Side-chain replacements in a minibinder against NADH-quinone oxidoreductase subunit C

The binder covers a surface made largely of loops, with some adjoining helix and strand, on NADH-quinone oxidoreductase subunit C from Chloroflexota. All structures and effects described here are computational predictions, evaluated at the interface, and none has been measured.

Target sequence: MLATDDAVVHAERLPEVARYLRDTLGYTYLSNITAVDYIADGVIELVYHFYSLQGGPPLVVKTRVPRDNPSVPSLTPEWPGADLQEREAYDLYGVIFPGHPDLRRVYMWEEFEGFPMRKDFPKQGDKYLASEDEE

Starting binder: SEEERYERLRQVLPERREELREYRDERDPERRAELLRELTEEFAAAMGRSPRQLARAKRIVRKAAEESPQAAMRAFFADFRQPPELLDQ

This is the structural model for those sequences.
């Protein structure tokens, strides 16, 4: 039994944990993958919601990876529904998912520089507000 | 708080997935400008922004769009990721 509220696991163990939730505990539905930039801690955190088809609250699994080289094994080969959400984390946060069959951007152009949901992504709004008064 | 607004933006993004992708792929400048305005309005409503905050967001992203669609998206995310009060500092 991993955790009753939120389980934090090492990224390299994530597929093993996900398979345990699926095969032993009956949590077969991966509904949500989100990323959070904890810049003060130097990590990006991935949050996974697994549901039982029998109902009830999700099991939440989290993993933290270094911001400078964020890598989490892909769940897409065994959970095809993970595909788009892993690509979203790649596109917006720059997380790499080894094993993903076609990891590419979703929202941004491929040539877009940077990851717009990172907390140190440049503030562009001040530039344009100031131009109202000082251009 | 900043953390709450960041969390809210994270929740709103998937709900507007198709609109964001449509903006990305649109090549007609007039249609692209319309999509950007609509995205800005939809995100402002979802984020609970006031009419004044919405007007400010529209000015920022419209001016950025004069440089490029990429600059518009940079400005869009910067504005909605942080509270407007911090942008006044």
């Amino acid at each position: 039994m991993l955790a009753t509220d939120d389980a934090v696991v090492h990224a390299e163990r994530l597929p093993e944990v996900a398979r345990y939730l699926r095969d032993t505990l009956g949590y077969t539905y991966l509904s949500n993958i989100t990323a959070v930039d904890y810049i003060a801690d130097g990590v990006i955190e991935l949050v996974y919601h697994f549901y039982s088809l029998q109902g009830g609250p999700p099991l939440v699994v989290k993993t933290r990876v270094p911001r400078d080289n964020p890598s989490v094994p892909s769940l897409t080969p065994e959970w095809p529904g993970a595909d788009l959400q892993e690509r979203e984390a790649y596109d917006l946060y720059g997380v790499i998912f080894p094993g993903h069959p076609d990891l590419r951007r979703v929202y941004m152009w491929e040539e877009f520089e940077g990851f717009p949901m990172r907390k140190d992504f440049p503030k562009q709004g001040d530039k344009y507000l100031a131009s109202e008064d000082e251009e | 708080s900043e953390e709450e607004r960041y969390e809210r933006l994270r929740q709103v993004l998937p709900e507007r997935r198709e609109e964001l992708r449509e903006y990305r792929d649109e090549r007609d400048p007039e249609r692209r400008a319309e999509l950007l305005r609509e995205l800005t309005e939809e995100f402002a409503a979802a984020m609970g922004r006031s009419p004044r905050q919405l007007a400010r967001a529209k000015r920022i992203v419209r001016k950025a769009a004069e440089e490029s669609p990429q600059a518009a998206m940079r400005a869009f995310f910067a504005d909605f990721r942080q509270p407007p009060e911090l942008l006044d500092q």

The helical, 89-residue binder meets the target mainly through its first and fourth helices. Each round modifies the current lead, the best design so far, and is compared with it.

Round 1 tests R59K/M73F. Binder Arg59 grazes target Glu132, and binder Met73 lies against target Met108 and Trp109. Predicted binding stays level, and the lead stands. Lys59 forms a salt bridge with Glu132 and Phe73 keeps both of methionine's partners, suggesting that this hydrophobic site can accept a ring.

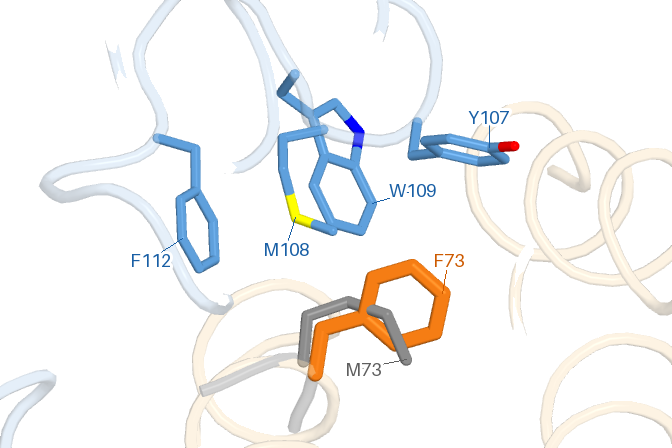
M73F beside target Met108 and Trp109, with the old side chain in gray, the new one in orange and target residues in blue. Here and below, any dashes link polar atoms that lie close in one sampled model; a bond that most other predictions lack is treated as absent in the text.

Round 2 makes V12A, at a first-helix position with no consistent target contact. The variant is predicted to bind more strongly and becomes the current lead. Ala12 makes no consistent contact either, though binder Gln70 gains a hydrogen bond to target Glu111. The benefit is presumably indirect.

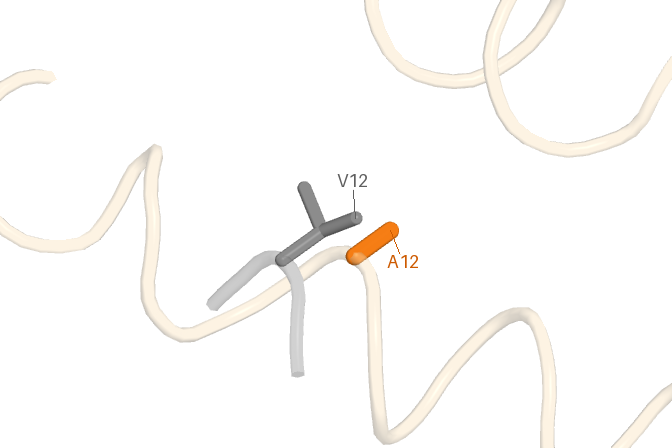
V12A, with no target residue near enough to be drawn.

Round 3 combines R17F/R21Y. Binder Arg17 forms a salt bridge with target Glu88 and a hydrogen bond with Tyr107, while binder Arg21 brushes target Leu84, Val106 and Tyr107. The target is expected to find this a far looser partner. No reliable bound arrangement emerges. Phenylalanine can make neither of Arg17's polar bonds, a plausible cause, but Tyr21 may contribute.

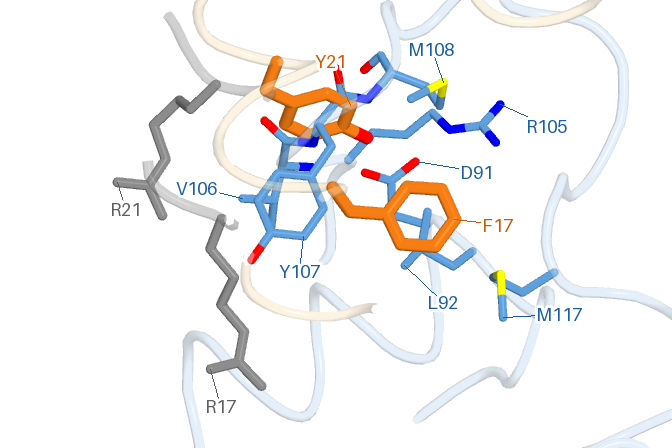
R17F/R21Y overlaid on the earlier pose, near target Leu92, Val106 and Tyr107.

Round 4 introduces K63L in the third helix, where the lysine rests against target Tyr128. With leucine, the modelled binder holds the target much less tightly. It cannot be placed with confidence, so the cause is unclear; a greasy side chain may suit this position poorly.

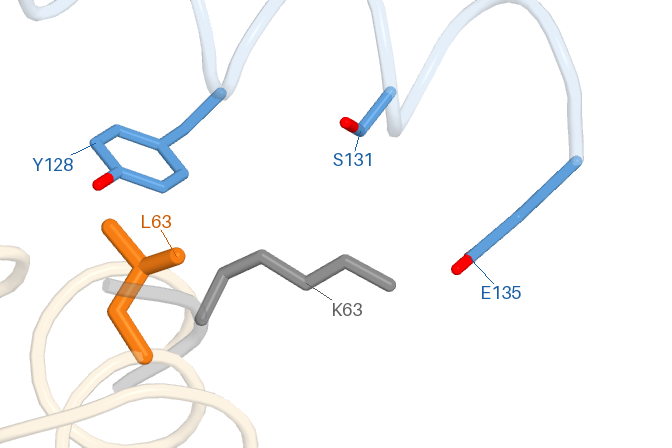
K63L overlaid on the earlier pose, near target Tyr128, Ser131 and Glu135.

Round 5 tests R24H. Binder Arg24 lies along target Tyr107, Met108 and Trp109, hydrogen-bonding to the Val106 backbone and, through its own backbone, to Trp109. Predicted binding falls. His24 still touches Trp109 and bonds to target Glu111, but the earlier hydrogen bonds are gone, probably because the short ring lacks arginine's reach.

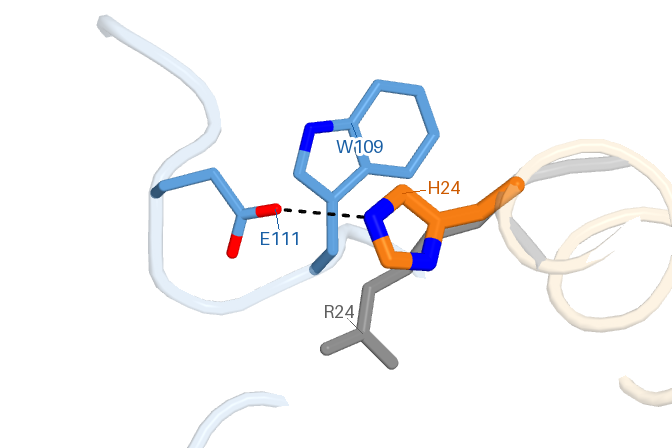
R24H with target Trp109 and Glu111.

Round 6 pairs A64M/M73V. Binder Ala64 touches target Tyr128, and binder Met73 touches target Met108 and Trp109. In the prediction, this variant binds far more weakly than the current lead. No dependable complex results. Methionine may crowd Tyr128, or the short, branched valine may underfill its site; the two effects cannot be separated.

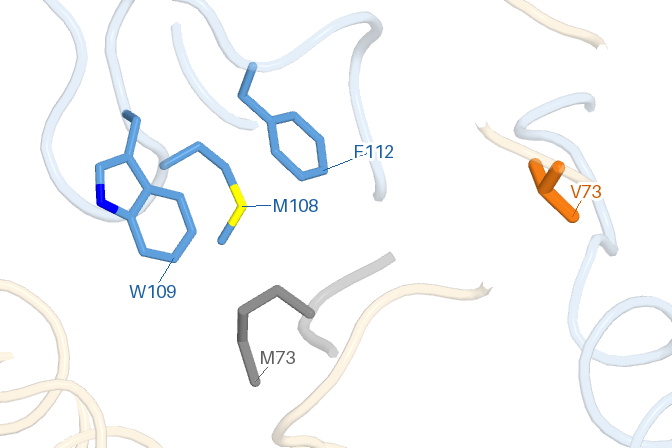
M73V overlaid on the earlier pose, near target Met108, Trp109 and Phe112.

Round 7 makes E3D/Y6K. Binder Glu3 forms a salt bridge with target Lys119. Binder Tyr6 lies against target Met117 and Lys119 and hydrogen-bonds to Tyr93 and the backbones of Asp37 and Met117. These replacements are expected to give a much looser partner. The shorter Asp3 hardly reaches Lys119, and Lys6 loses the hydrogen bonds while bringing a positive charge near that lysine. Both changes may hurt.

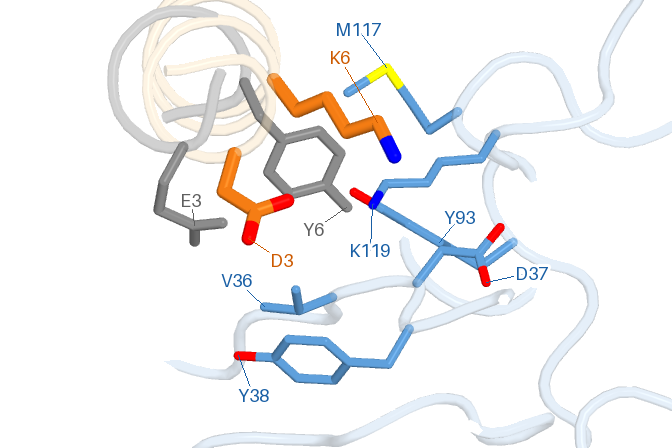
E3D/Y6K near target Asp37, Tyr93, Met117 and Lys119.

Round 8 changes the same tyrosine alone, with Y6Q. The modelled binder holds the target less tightly. Gln6 only skims target Met117 and Lys119, and the salt bridge from binder Glu3 disappears. Even a neutral polar side chain seems a poor substitute for the broad ring.

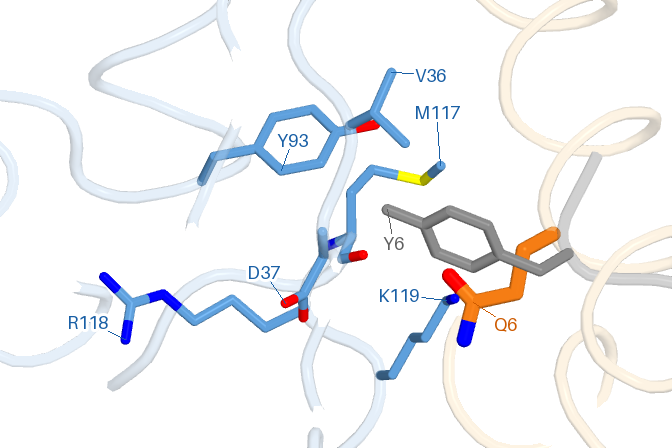
Y6Q near target Asp37, Tyr93, Met117 and Lys119.

Round 9 tests L13K, replacing a leucine that sits against target Met117. Computed binding declines. Lys13 finds no lasting partner, and binder Glu3 and Tyr6 lose polar contacts. A charge probably fits badly beside the nonpolar methionine, unsettling this end of the helix.

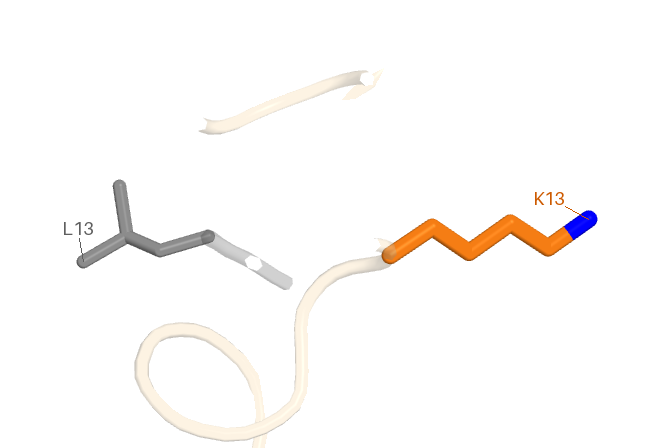
L13K, with no target residue near enough to be drawn.

Round 10 makes Q82N, in a binder loop where the glutamine now has no regular target contact. The variant is predicted to bind about as strongly as the current lead, which is retained. Asn82 only brushes target Lys123, consistent with a peripheral role.

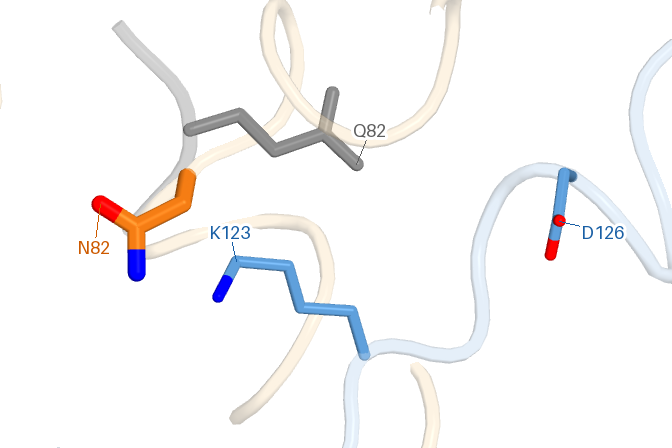
Q82N near target Lys123 and Asp126.

Round 11 combines K63E/R81Y. Binder Lys63 contacts target Tyr128, and binder Arg81 hydrogen-bonds to the backbones of target Arg118, Lys119 and Phe121. The target is expected to find this a tighter partner, and both replacements enter the lead. Tyr81 bonds to the backbones of target Pro116 and Arg118 and rests against Lys119 and Pro122, while Glu63 has no stable contact. Neither replacement can be credited alone, but losing the Tyr128 contact seems insufficient to explain the K63L result.

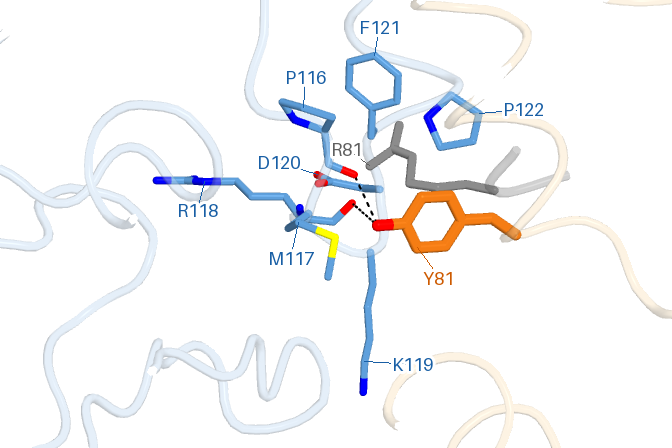
R81Y beside the target loop from Pro116 to Pro122.

Round 12 tests Y6R/Q70E. Binder Tyr6 still lies on target Met117 and Lys119, with bonds to the target backbone. Binder Gln70 touches target Trp109 and Phe112 and hydrogen-bonds to Glu111. With this pair, predicted binding is less tight. The binder shifts, Arg6 bonds to the backbones of target Arg118 and Phe121, and Glu70 puts a negative charge beside Glu111. That repulsion and the missing ring are both plausible costs.

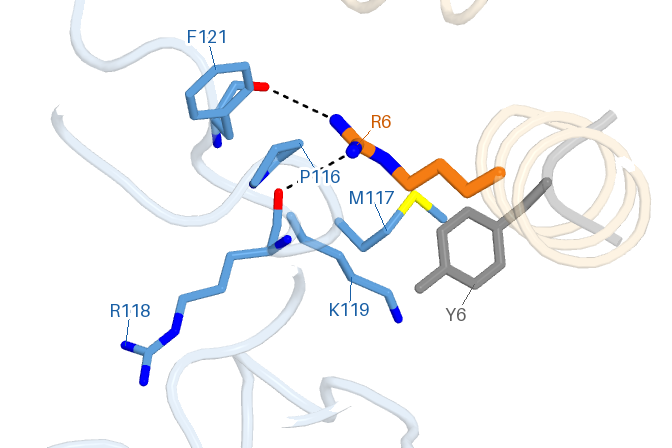
Y6R near target Met117, Arg118, Lys119 and Phe121.

Round 13 introduces A71V, at a fourth-helix position without a persistent target contact. Computed binding is essentially unchanged, and the lead stays. Val71 also fails to engage the target, so its extra bulk apparently adds nothing.

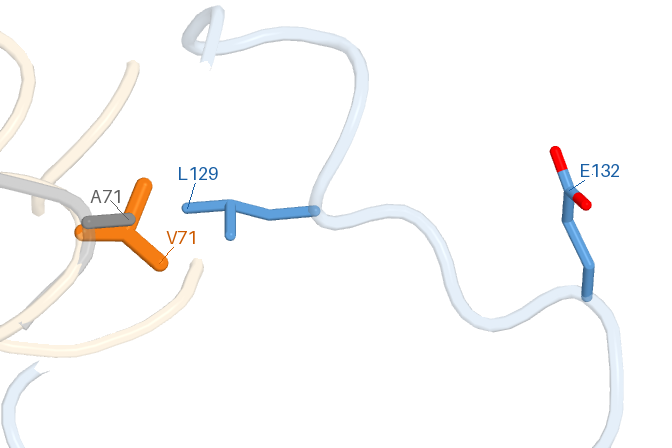
A71V near target Leu129 and Glu132.

Round 14 makes Y81L, removing the tyrosine that bonds to the backbones of target Pro116 and Arg118. The variant is predicted to bind more strongly and becomes the current lead. Leu81 only lightly touches target Pro116 and Met117, but the binder shifts. Its Glu3 regains the salt bridge with target Lys119 and its Leu13 meets target Leu92, while its Tyr6 gives up its bonds to the target backbone. The smaller side chain may let the first helix settle more favorably.

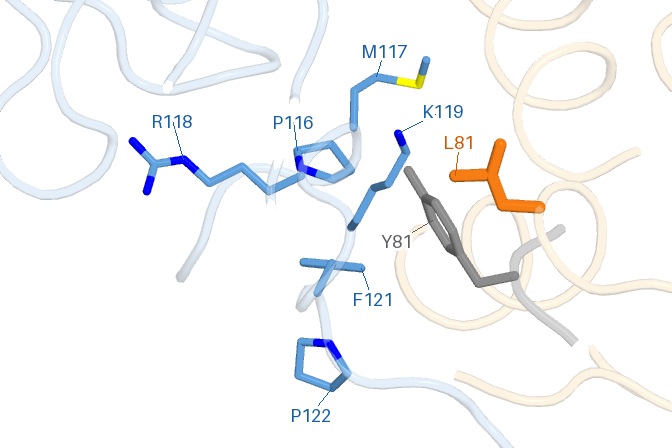
Y81L beside the target loop from Pro116 to Pro122.

Round 15 tests L20E, where the leucine lies against target Tyr107. Glutamate here is expected to make a far looser partner. No credible bound position is found, probably because a carboxylate is costly to bury against an aromatic ring.

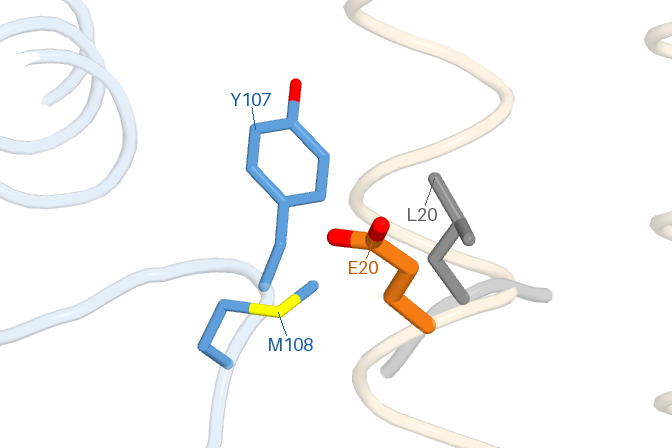
L20E overlaid on the earlier pose, near target Tyr107 and Met108.

Round 16 makes A75M, at an alanine that just grazes target Gln124. The modelled binder holds the target about as tightly, and the replacement is not kept. Met75 reaches target Tyr128, but this contact seems to add little.

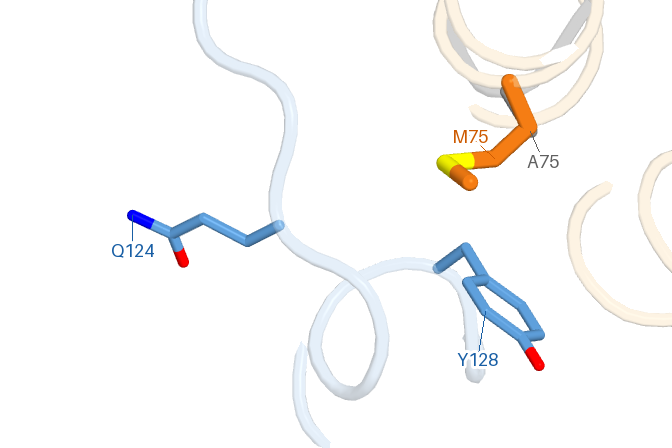
A75M with target Gln124 and Tyr128.

Round 17 tests A78V, where the alanine sits against target Lys123 and Gln124. Predicted binding holds steady, leaving the lead in place. Val78 instead meets target Phe121 and Pro122, apparently an even exchange.

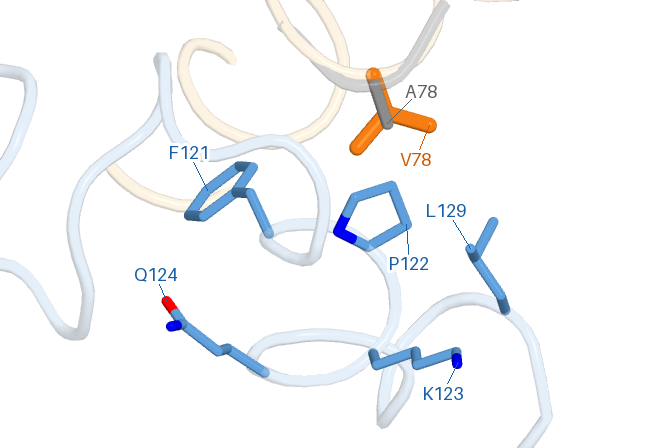
A78V beside target Phe121, Pro122, Lys123 and Gln124.

Round 18 introduces R24W, replacing the arginine that bonds to target Val106 and Trp109 and lies along Met108. The variant is predicted to bind far more weakly than the current lead. The binder adopts a different pose, with Trp24 against target Trp109, Phe112 and Phe121. As with histidine, a ring seems unable to reproduce arginine's long reach to the backbone.

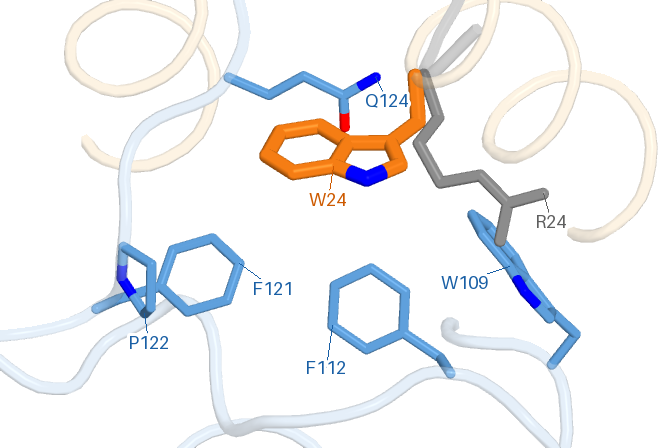
R24W with target Trp109, Phe112 and Phe121.

Round 19 pairs Y6R/E67I. Binder Tyr6 rests on target Met117 and Lys119, and binder Glu67 now has no consistent partner. The target is expected to find this a looser partner. Arg6 keeps both contacts and adds a bond to the Met117 backbone, while Ile67 stays out of contact. These contacts do not explain the decline, although it matches the other variants lacking Tyr6.

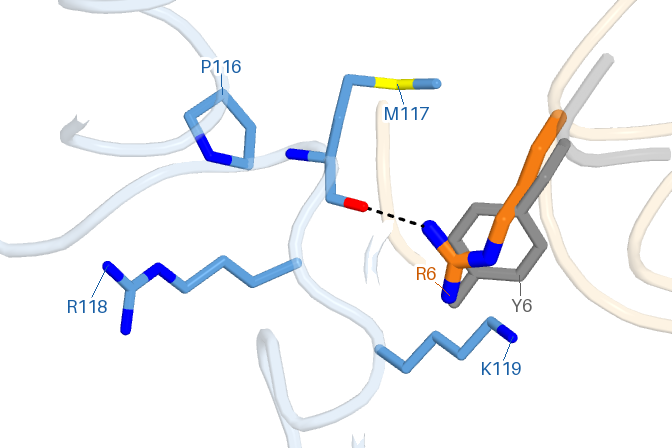
Y6R near target Pro116, Met117, Arg118 and Lys119.

The best design overall comes from round 14 and carries V12A/K63E/R81L relative to the start. It is predicted to bind far better than the starting binder, with a confidently modelled interface.

Final binder: SEEERYERLRQALPERREELREYRDERDPERRAELLRELTEEFAAAMGRSPRQLARAKRIVREAAEESPQAAMRAFFADFLQPPELLDQ

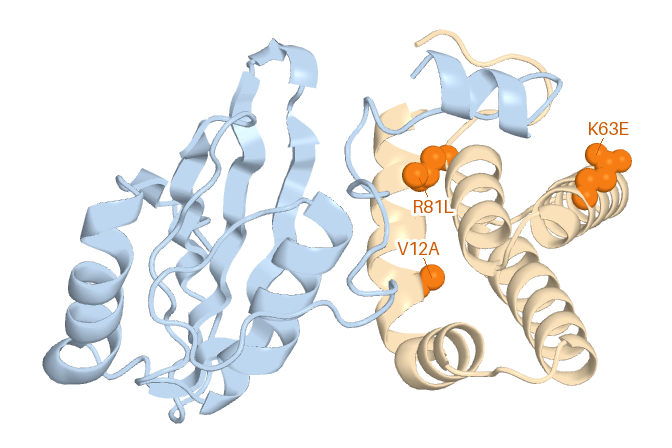
The whole final complex, with the target in pale blue, the binder in pale orange and side chains that differ from the start as orange spheres.

Against this target, the predictions favor a first helix with hydrophobic Leu13 and Leu20 against target Tyr107, and long, hydrogen-bonding Arg24 at the backbone of target Val106. They also support keeping binder Tyr6 over target Met117 and Lys119. Binder Arg17 opposite target Glu88 and binder Glu3 opposite target Lys119 supply complementary charges, though each was replaced only in a pair.

On the fourth helix, the predictions favor a large nonpolar residue, methionine or phenylalanine, at position 73 against target Met108 and Trp109, neutral Gln70 beside target Glu111, and leucine over tyrosine at position 81. Binder Phe77 and Arg74 also line the interface but are untested. Away from the main contacts, Ala12 is preferred and Glu63 is compatible, while added bulk at binder positions 71, 75 and 78 brings no predicted gain. The predictions argue against charges at binder positions 13 and 20, rings at 24, leucine at 63 and loss of the ring at 6, and they suggest caution with like charges near target Glu111 or Lys119.